# Mutating a nanobody against CWF19-like protein 2

An aspartate sits in a loop of CWF19-like protein 2 from Rhabditida, offering a binder both a negative charge and backbone atoms for hydrogen bonding. The rest of this target site mixes hydrophobic and charged residues, many of them on helices. A nanobody directed at the site was mutated in steps, each made from and compared with the baseline, the best design so far. All structures and binding outcomes here were computed, and none was measured.

Target sequence: MAKALPRRLYVYRAFHEHKRLEKSFDDCARCIDSSKLAKHNIIAIGINTYLAVVEWDGLDEEHCIIVPTQHSSSTIQLDENVWDEMRLWRKGLVAMWKQEGKDCVFMEMSRHVDSNPHVIVECIPLDVEMGDVAPIYFKKAINECEGEYMDNKKLIETKDLRKQIPKGFSYFAVDFGLSNGFAHVIENHELFPSNFGTEIIAGMLDLPPKKWRKREKDDLAKQRSRAEKFKKMWEPYDWTKRLRKQDDEA

Starting nanobody: QVQLVESGGGLVQAGGSLRLSCAASGFTFSIYYMAWFRRAPGKEREFVAYISRKGRYTEYTDSVKGRFTISRDHAKNTVSLQMNSLRPEDTAVYYCAKSALASSLERGYWGQGTRVTVSA

A model of the two together, with the target as the first chain:
């Protein structure tokens, strides 16, 4: 069974893999060059990433996402400069929300599925009291997910996600402000809900079930109102303004 | 030790009522969803109702809507199922369950169950 494949068959397989990747990019609503990108929700654009408000009725009016401009399925596979820039948004958001007396969470779901989804980091502010207890809720939910017989330990206490999760693995990750967080390697996709983090936060905040069951797009007027309000609030923390000034002076 | 102990089952005539109770211990009751499931003789387990952590949100399977009411008492660490207008098809062993997520209640921790028999 160890027969070498013909060279033309290798080319044929490479061609079909390339076409599958092109289709996933064409279908993506997150790539910066996508015609499907909801540009009215973009708050600011960095070098390799952008910050946007969510297009659905989120868990909070300030529910936002940090997104790499190029298509990637996870943050742990990003080049170091892109990874660092993703984290720079988090520092700005923590500073902004701290000024409002709030904590926050950052969460990522990376699944290896045929649709090849574009990674986002969801950013959700929390009242300090809720922020203090959020780790308890996530720890319990992670320890109770997917059943008893897994190859990987259910709860990973993260210090450096990129060193603790092998590339190519599906995972859920959450950070509590700028502090250390948790991760979970997803082994059974049928048993692990796609809205895992959303359900935990919605339950913790005692929100209606509709807040975590289905993400329906809000009407455009509401989306634009949230984006405008967020832009005004974000403006003093917007590190990307220095990029625009440098470009103008060049 | 996590424990869920159901009680209040028994034999009742159709049209009658029963109130099931589930005593919870060994965990922080207030941060968990609670639910009732049932298994009729020769049938698969079936969802009956769940209640959110603070009791604000409840959902029921269609066949029991309007007849059954789930409630919880944080002072006593109990979950109850008030079952009115009982029918023979409600005959089953009723199980109390807990989970950190509503979506994972079927795979959560379950009690030993309490038997309910509804005679015609």

Numbering is sequential along each chain. Residues named here with numbers up to 120 belong to the nanobody, and higher ones, including that aspartate, Asp206, belong to the target.

## Step 1. Positions 32, 50 and 59

Tyr32 to His in CDR1 was combined with Tyr50 to Asp and Glu59 to Phe in CDR2. Tyr32 had rested against the target's Glu144 and hydrogen-bonded to it. Tyr50 had hydrogen-bonded to target Arg213, which also formed a salt bridge with Glu59.

Predicted binding was reduced, so the starting design remained the baseline. His32 kept the hydrogen bond, but Asp50 and Phe59 only grazed Arg213. Depriving that arginine of its polar partners probably contributed.

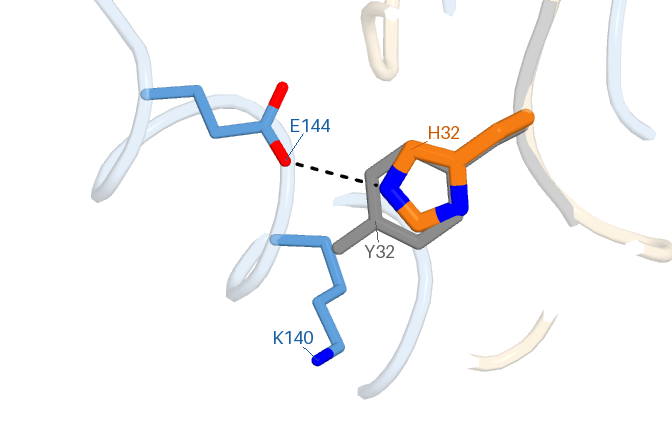
Tyr32 to His near Lys140 and Glu144, with the old side chain in gray, the new one in orange and target residues in blue. In every panel, a dashed line is a polar contact in that particular model; the discussion ignores those that don't recur across predictions.

## Step 2. Positions 32, 56 and 100

The mutations were Tyr32 to Asp, Arg56 to His and Ala100 to Gln. In CDR2, Arg56 had formed a salt bridge with target Asp206. In CDR3, Ala100 had touched Ala141 and bonded through its backbone to Glu144, the partner of Tyr32.

The variant had lower predicted affinity and was dropped. Gln100 reached Tyr137 and Lys140, and His56 hydrogen-bonded to Asp206 without a salt bridge. Asp32 paired with Lys140 but lay near Glu144, where repulsion may have offset the gains.

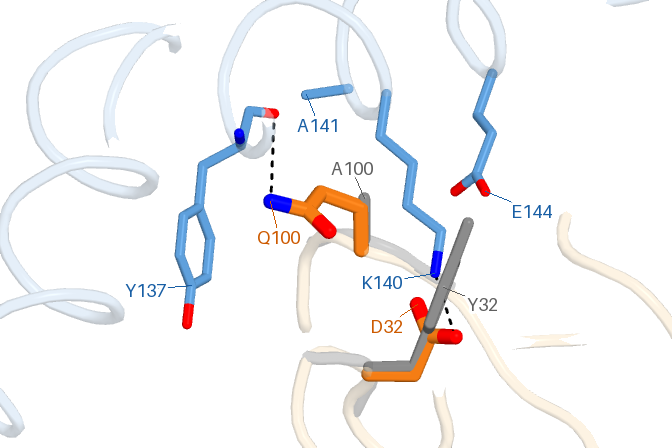
Ala100 to Gln and Tyr32 to Asp beside target Tyr137, Lys140, Ala141 and Glu144.

## Step 3. Positions 54, 57 and 99

Lys54 to Arg and Tyr57 to Val in CDR2 accompanied Ser99 to Asn in CDR3. Lys54 had touched Asp206, Tyr57 had lain along the target loop from Asp206 to Pro209, and Ser99 had brushed Glu144.

Predicted binding was sharply reduced, and the baseline stood. The nanobody could not be placed reliably, leaving no contacts to interpret. Valine may have been too small to cover the loop.

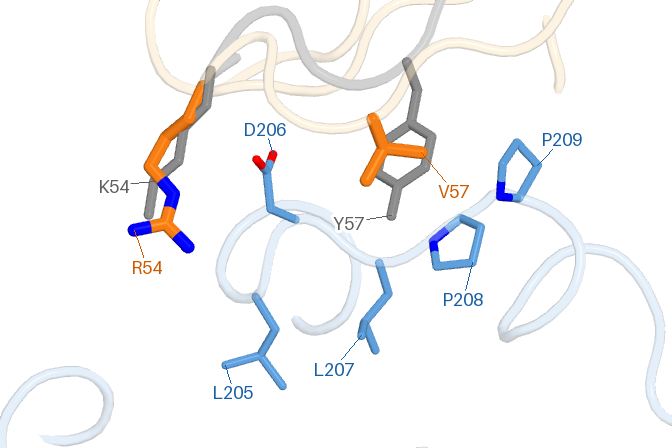
Tyr57 to Val and Lys54 to Arg along target Leu205 to Pro209.

## Step 4. Positions 32, 54 and 100

This step joined Tyr32 to Asp, Lys54 to Gly and Ala100 to Phe. Tyr32 and Ala100 had both bonded to target Glu144, while Lys54 had leaned on Asp206.

Predicted affinity was lower, and nothing was kept. Phe100 spread over Tyr137, Lys140 and Ala141, but Asp32 and Gly54 made little contact. Glu144 lost those bonds and its salt bridge with the nanobody's Lys98, and Ile31 left Tyr137. The losses apparently outweighed the new packing.

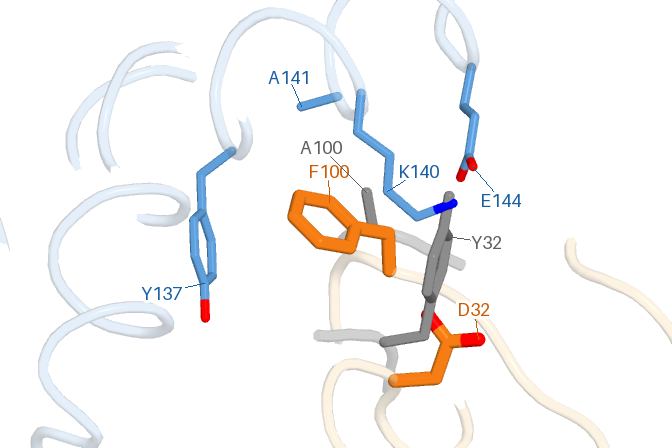
Ala100 to Phe and Tyr32 to Asp facing target Tyr137, Lys140, Ala141 and Glu144.

## Step 5. Positions 54, 59 and 103

Next came Lys54 to His, Glu59 to Asp and Ser103 to Arg. Lys54 had contacted target Asp206, and Glu59 had paired with Arg213. Ser103, in CDR3, had hydrogen-bonded to Glu199 through both backbone and side chain.

Much lower predicted affinity ruled this variant out, and no dependable binding arrangement emerged. Although arginine complements glutamate in charge, it may not have fitted the serine's space.

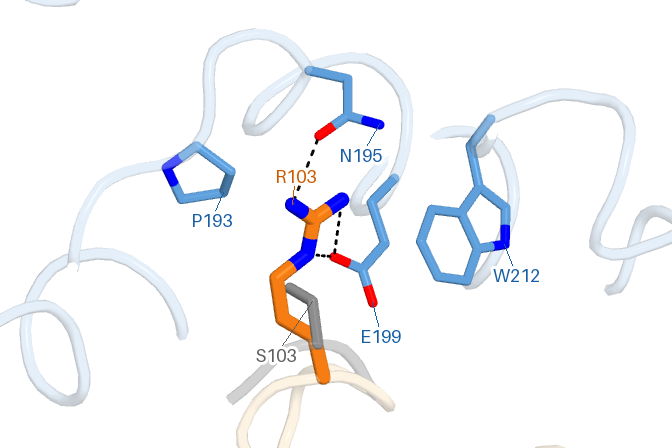
Ser103 to Arg among target Pro193, Asn195, Glu199 and Trp212.

## Step 6. Positions 53, 56 and 59

CDR2 received Arg53 to Tyr, Arg56 to Tyr and Glu59 to Trp. Arg53 had touched target Tyr137 and bonded to the Gly203 backbone. Arg56 and Glu59 had made salt bridges with Asp206 and Arg213.

The combination reduced predicted binding and was discarded. Tyr53 added contact with Met204, and both tyrosines bonded to Asp206 through their backbones. However, both salt bridges disappeared, as did the bond from Tyr50 to Arg213, plausibly costing more than the rings supplied.

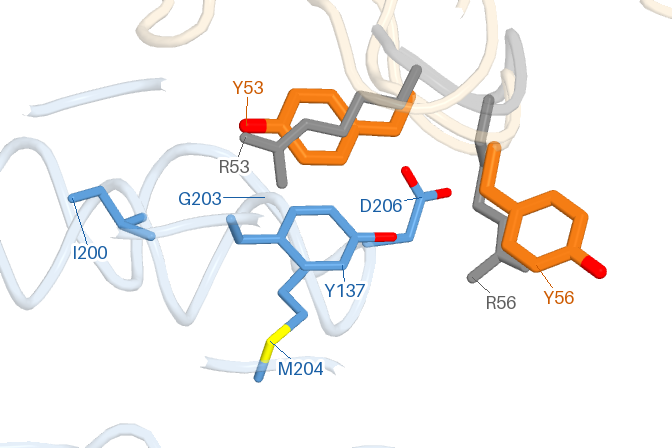
Arg53 to Tyr and Arg56 to Tyr near target Tyr137, Gly203, Met204 and Asp206.

## Step 7. Positions 31, 32 and 100

Ile31 to Phe was tried with Tyr32 to Asp and Ala100 to Phe. Ile31, in CDR1, had rested on target Tyr137 and Lys140, Tyr32 on Glu144, and Ala100 on Ala141.

Predicted binding was improved, making this the baseline. Phe100 again covered Tyr137, Lys140 and Ala141, although Phe31 and Asp32 hardly reached the target and the Lys98 salt bridge was lost. The difference from step 4 lay in keeping Lys54 and introducing Phe31. Either could have mattered, and the contacts did not fully explain the gain.

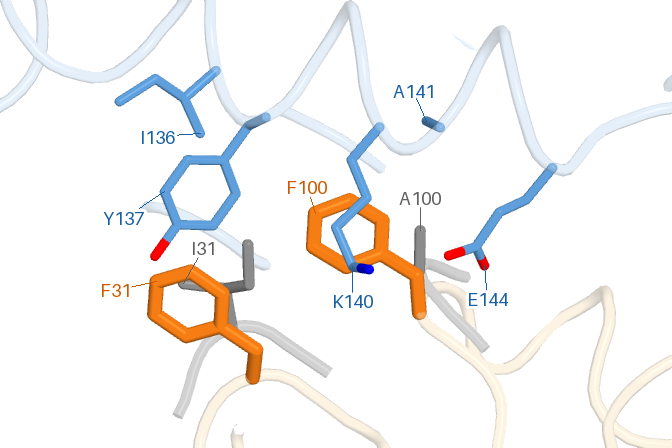
Ala100 to Phe and Ile31 to Phe beside target Ile136, Tyr137, Lys140 and Ala141.

## Step 8. Positions 31 and 53

Phe31 to Met was paired with Arg53 to Ile. Phe31 had only skimmed target Tyr137, whereas Arg53 had packed against it and bonded to the Gly203 backbone.

Predicted affinity came out lower, leaving the step 7 baseline in place. Met31 touched Ile136, Tyr137 and Lys140, while Ile53 met Gly203 and bonded to Asp206 through its backbone. Losing the arginine's contacts, and a bond from Tyr57 to Asp206, may have outweighed these additions.

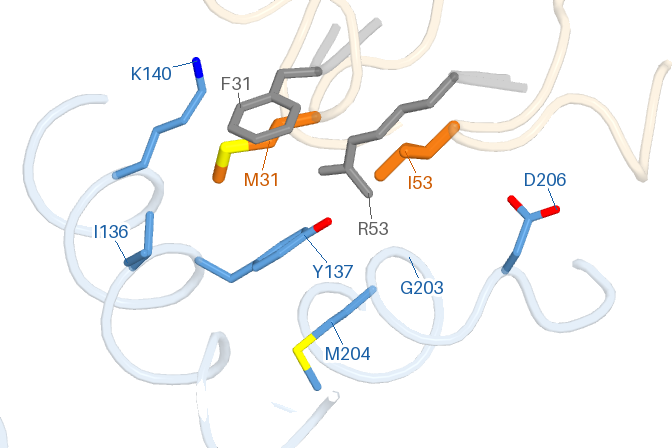
Arg53 to Ile and Phe31 to Met with target Ile136, Tyr137, Gly203 and Asp206.

## Step 9. Positions 31, 53 and 104

Phe31 to Met and Arg53 to Ile were repeated near target Tyr137, now with Ser104 to Gln. That CDR3 serine had made no lasting target contact.

Again predicted binding was reduced, and the baseline held. Gln104 just reached Leu191 and Pro193, while CDR2 exchanged contacts much as in step 8, suggesting the same penalty.

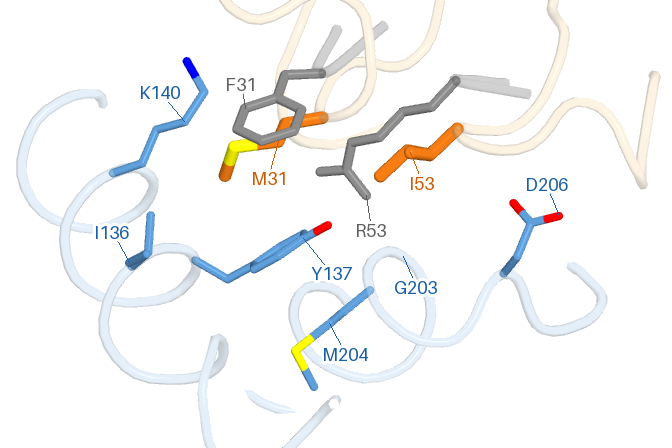
Arg53 to Ile and Phe31 to Met near target Tyr137, Lys140, Gly203 and Asp206.

## Step 10. Positions 101, 103 and 107

CDR3 took Leu101 to Val, Ser103 to Tyr and Arg107 to Trp. Leu101 had nestled against target Phe196, Glu199 and Ile200, Ser103 had bonded to Glu199, and Arg107 had touched Leu191.

Predicted affinity was far lower, and the mutations were dropped. The modelled complex was too uncertain to read. A bulky residue at 103 was again a suspect, although the shorter valine or the tryptophan could also have been responsible.

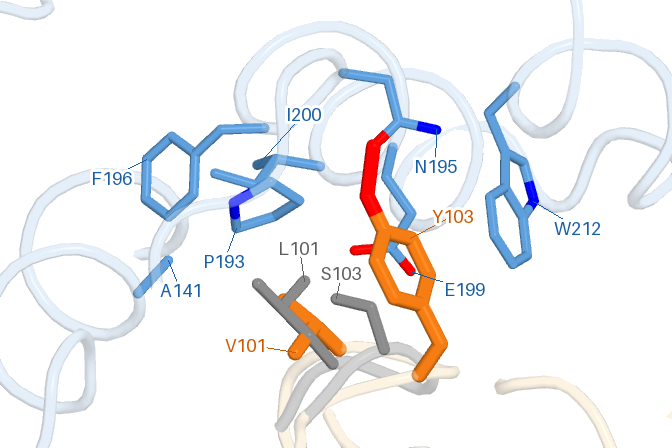
Ser103 to Tyr and Leu101 to Val near target Phe196, Glu199, Ile200 and Trp212.

## Step 11. Positions 59 and 103

Glu59 to Asp and Ser103 to Lys altered the partners of target Arg213 and Glu199, respectively.

This greatly reduced predicted binding, so the baseline stayed. As with the other replacements of Ser103, no reliable placement was found, consistent with a need for a small side chain there. Shortening Glu59, a change shared with step 5, was another possible cause.

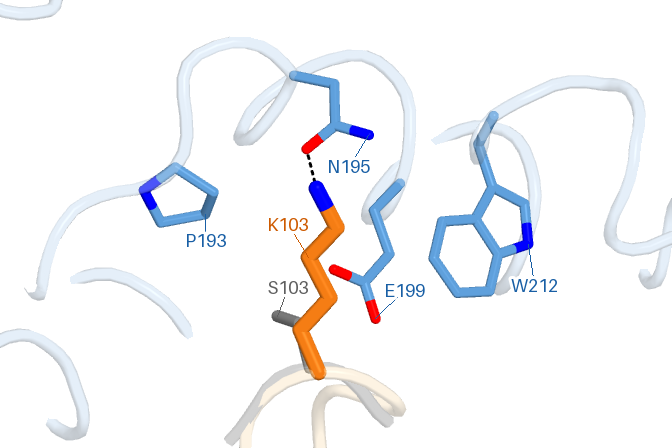
Ser103 to Lys among target Pro193, Asn195, Glu199 and Trp212.

## Step 12. Positions 31 and 104

Phe31 to Met and Ser104 to Gln replaced a residue that had brushed target Tyr137 and one without a steady partner.

Predicted affinity was higher, and both mutations entered the baseline. Met31 settled against Tyr137, perhaps helped by its flexibility, while Gln104 lightly touched Leu191 and Pro193. This design differed from step 9 only in retaining Arg53, so isoleucine was unfavorable in that background.

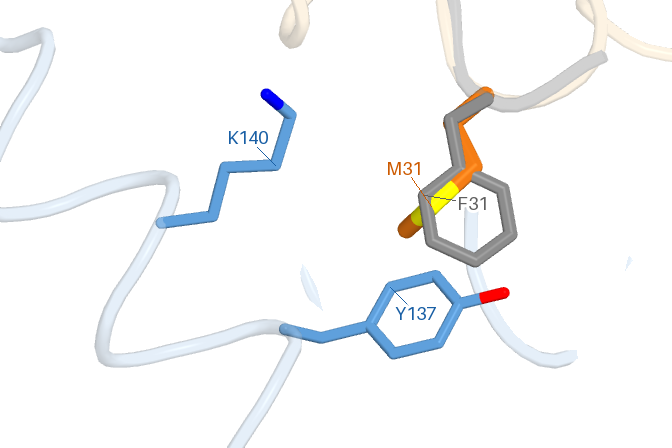
Phe31 to Met beside target Tyr137 and Lys140.

## Step 13. Positions 32, 53 and 100

The mutations were Asp32 to Tyr, Arg53 to Ile and Phe100 to Met. Asp32 had sat near the like-charged target Glu144, Arg53 had contacted Tyr137 and Gly203, and Phe100 had covered Tyr137, Lys140 and Ala141.

Together they improved predicted binding and were carried forward. Tyr32 regained its packing and hydrogen bond with Glu144, and Met100 covered the same patch as phenylalanine. The nanobody's Ile53 and Tyr33 met Gly203, while Ser52 and the Ile53 backbone bonded to Asp206. Relief of charge repulsion may have paid for the isoleucine, or the new background may have suited it better.

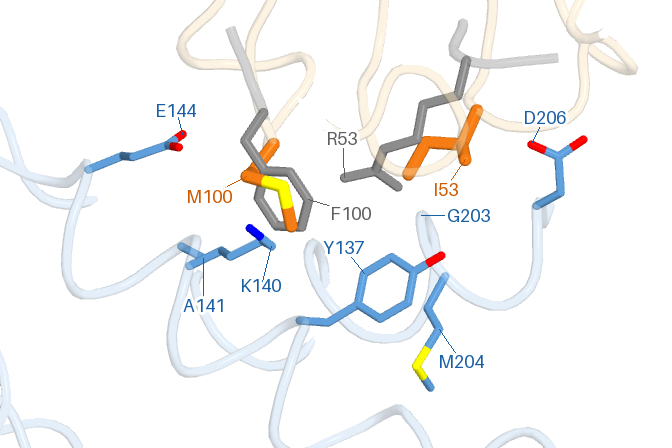
Phe100 to Met and Arg53 to Ile with target Tyr137, Lys140, Ala141, Gly203 and Asp206.

## Step 14. Positions 54 and 107

Lys54 to Gln and Arg107 to Tyr changed residues that had rested on target Asp206 and Leu191, respectively.

Predicted binding was essentially unchanged, and the baseline was retained. Both replacements preserved those contacts, and Gln104 gained a bond to the Leu191 backbone. Positive charge seemed dispensable at these positions.

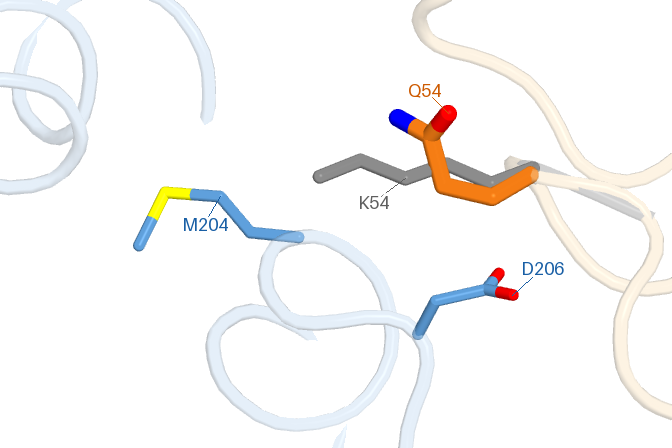
Lys54 to Gln beside target Met204 and Asp206.

## The resulting design and its lessons

The best design came from step 13, with far higher predicted affinity than the start. It carried Ile31 to Met, Arg53 to Ile, Ala100 to Met and Ser104 to Gln.

Final nanobody: QVQLVESGGGLVQAGGSLRLSCAASGFTFSMYYMAWFRRAPGKEREFVAYISIKGRYTEYTDSVKGRFTISRDHAKNTVSLQMNSLRPEDTAVYYCAKSMLASQLERGYWGQGTRVTVSA

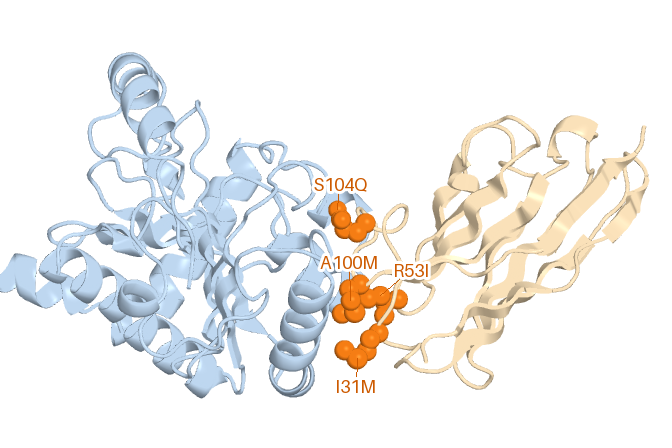
The whole final complex, with the target in pale blue, the nanobody in pale orange and side chains differing from the start as orange spheres.

Along the target helix spanning Ile136 to Glu144, the predictions favored flexible hydrophobic side chains at nanobody positions 31 and 100, together with a hydrogen-bonding tyrosine at 32. Around target Glu199, they favored keeping the hydrophobic Leu101 and the small, polar Ser103. At Asp206, the preferred design used Ser52 and the CDR2 backbone for hydrogen bonds, with the aromatic Tyr57 covering the adjoining loop and Glu59 pairing with Arg213. Isoleucine at 53 appeared in an improved design only alongside Tyr32 and Met100.

The predictions disfavored combinations that enlarged Ser103, shrank Tyr57 or Leu101, or replaced Glu59, although none of these changes was tested alone. They also suggested avoiding an acid beside target Glu144. Overall, they favored added hydrophobic coverage that left the polar contacts with Glu199, Asp206 and Arg213 in place.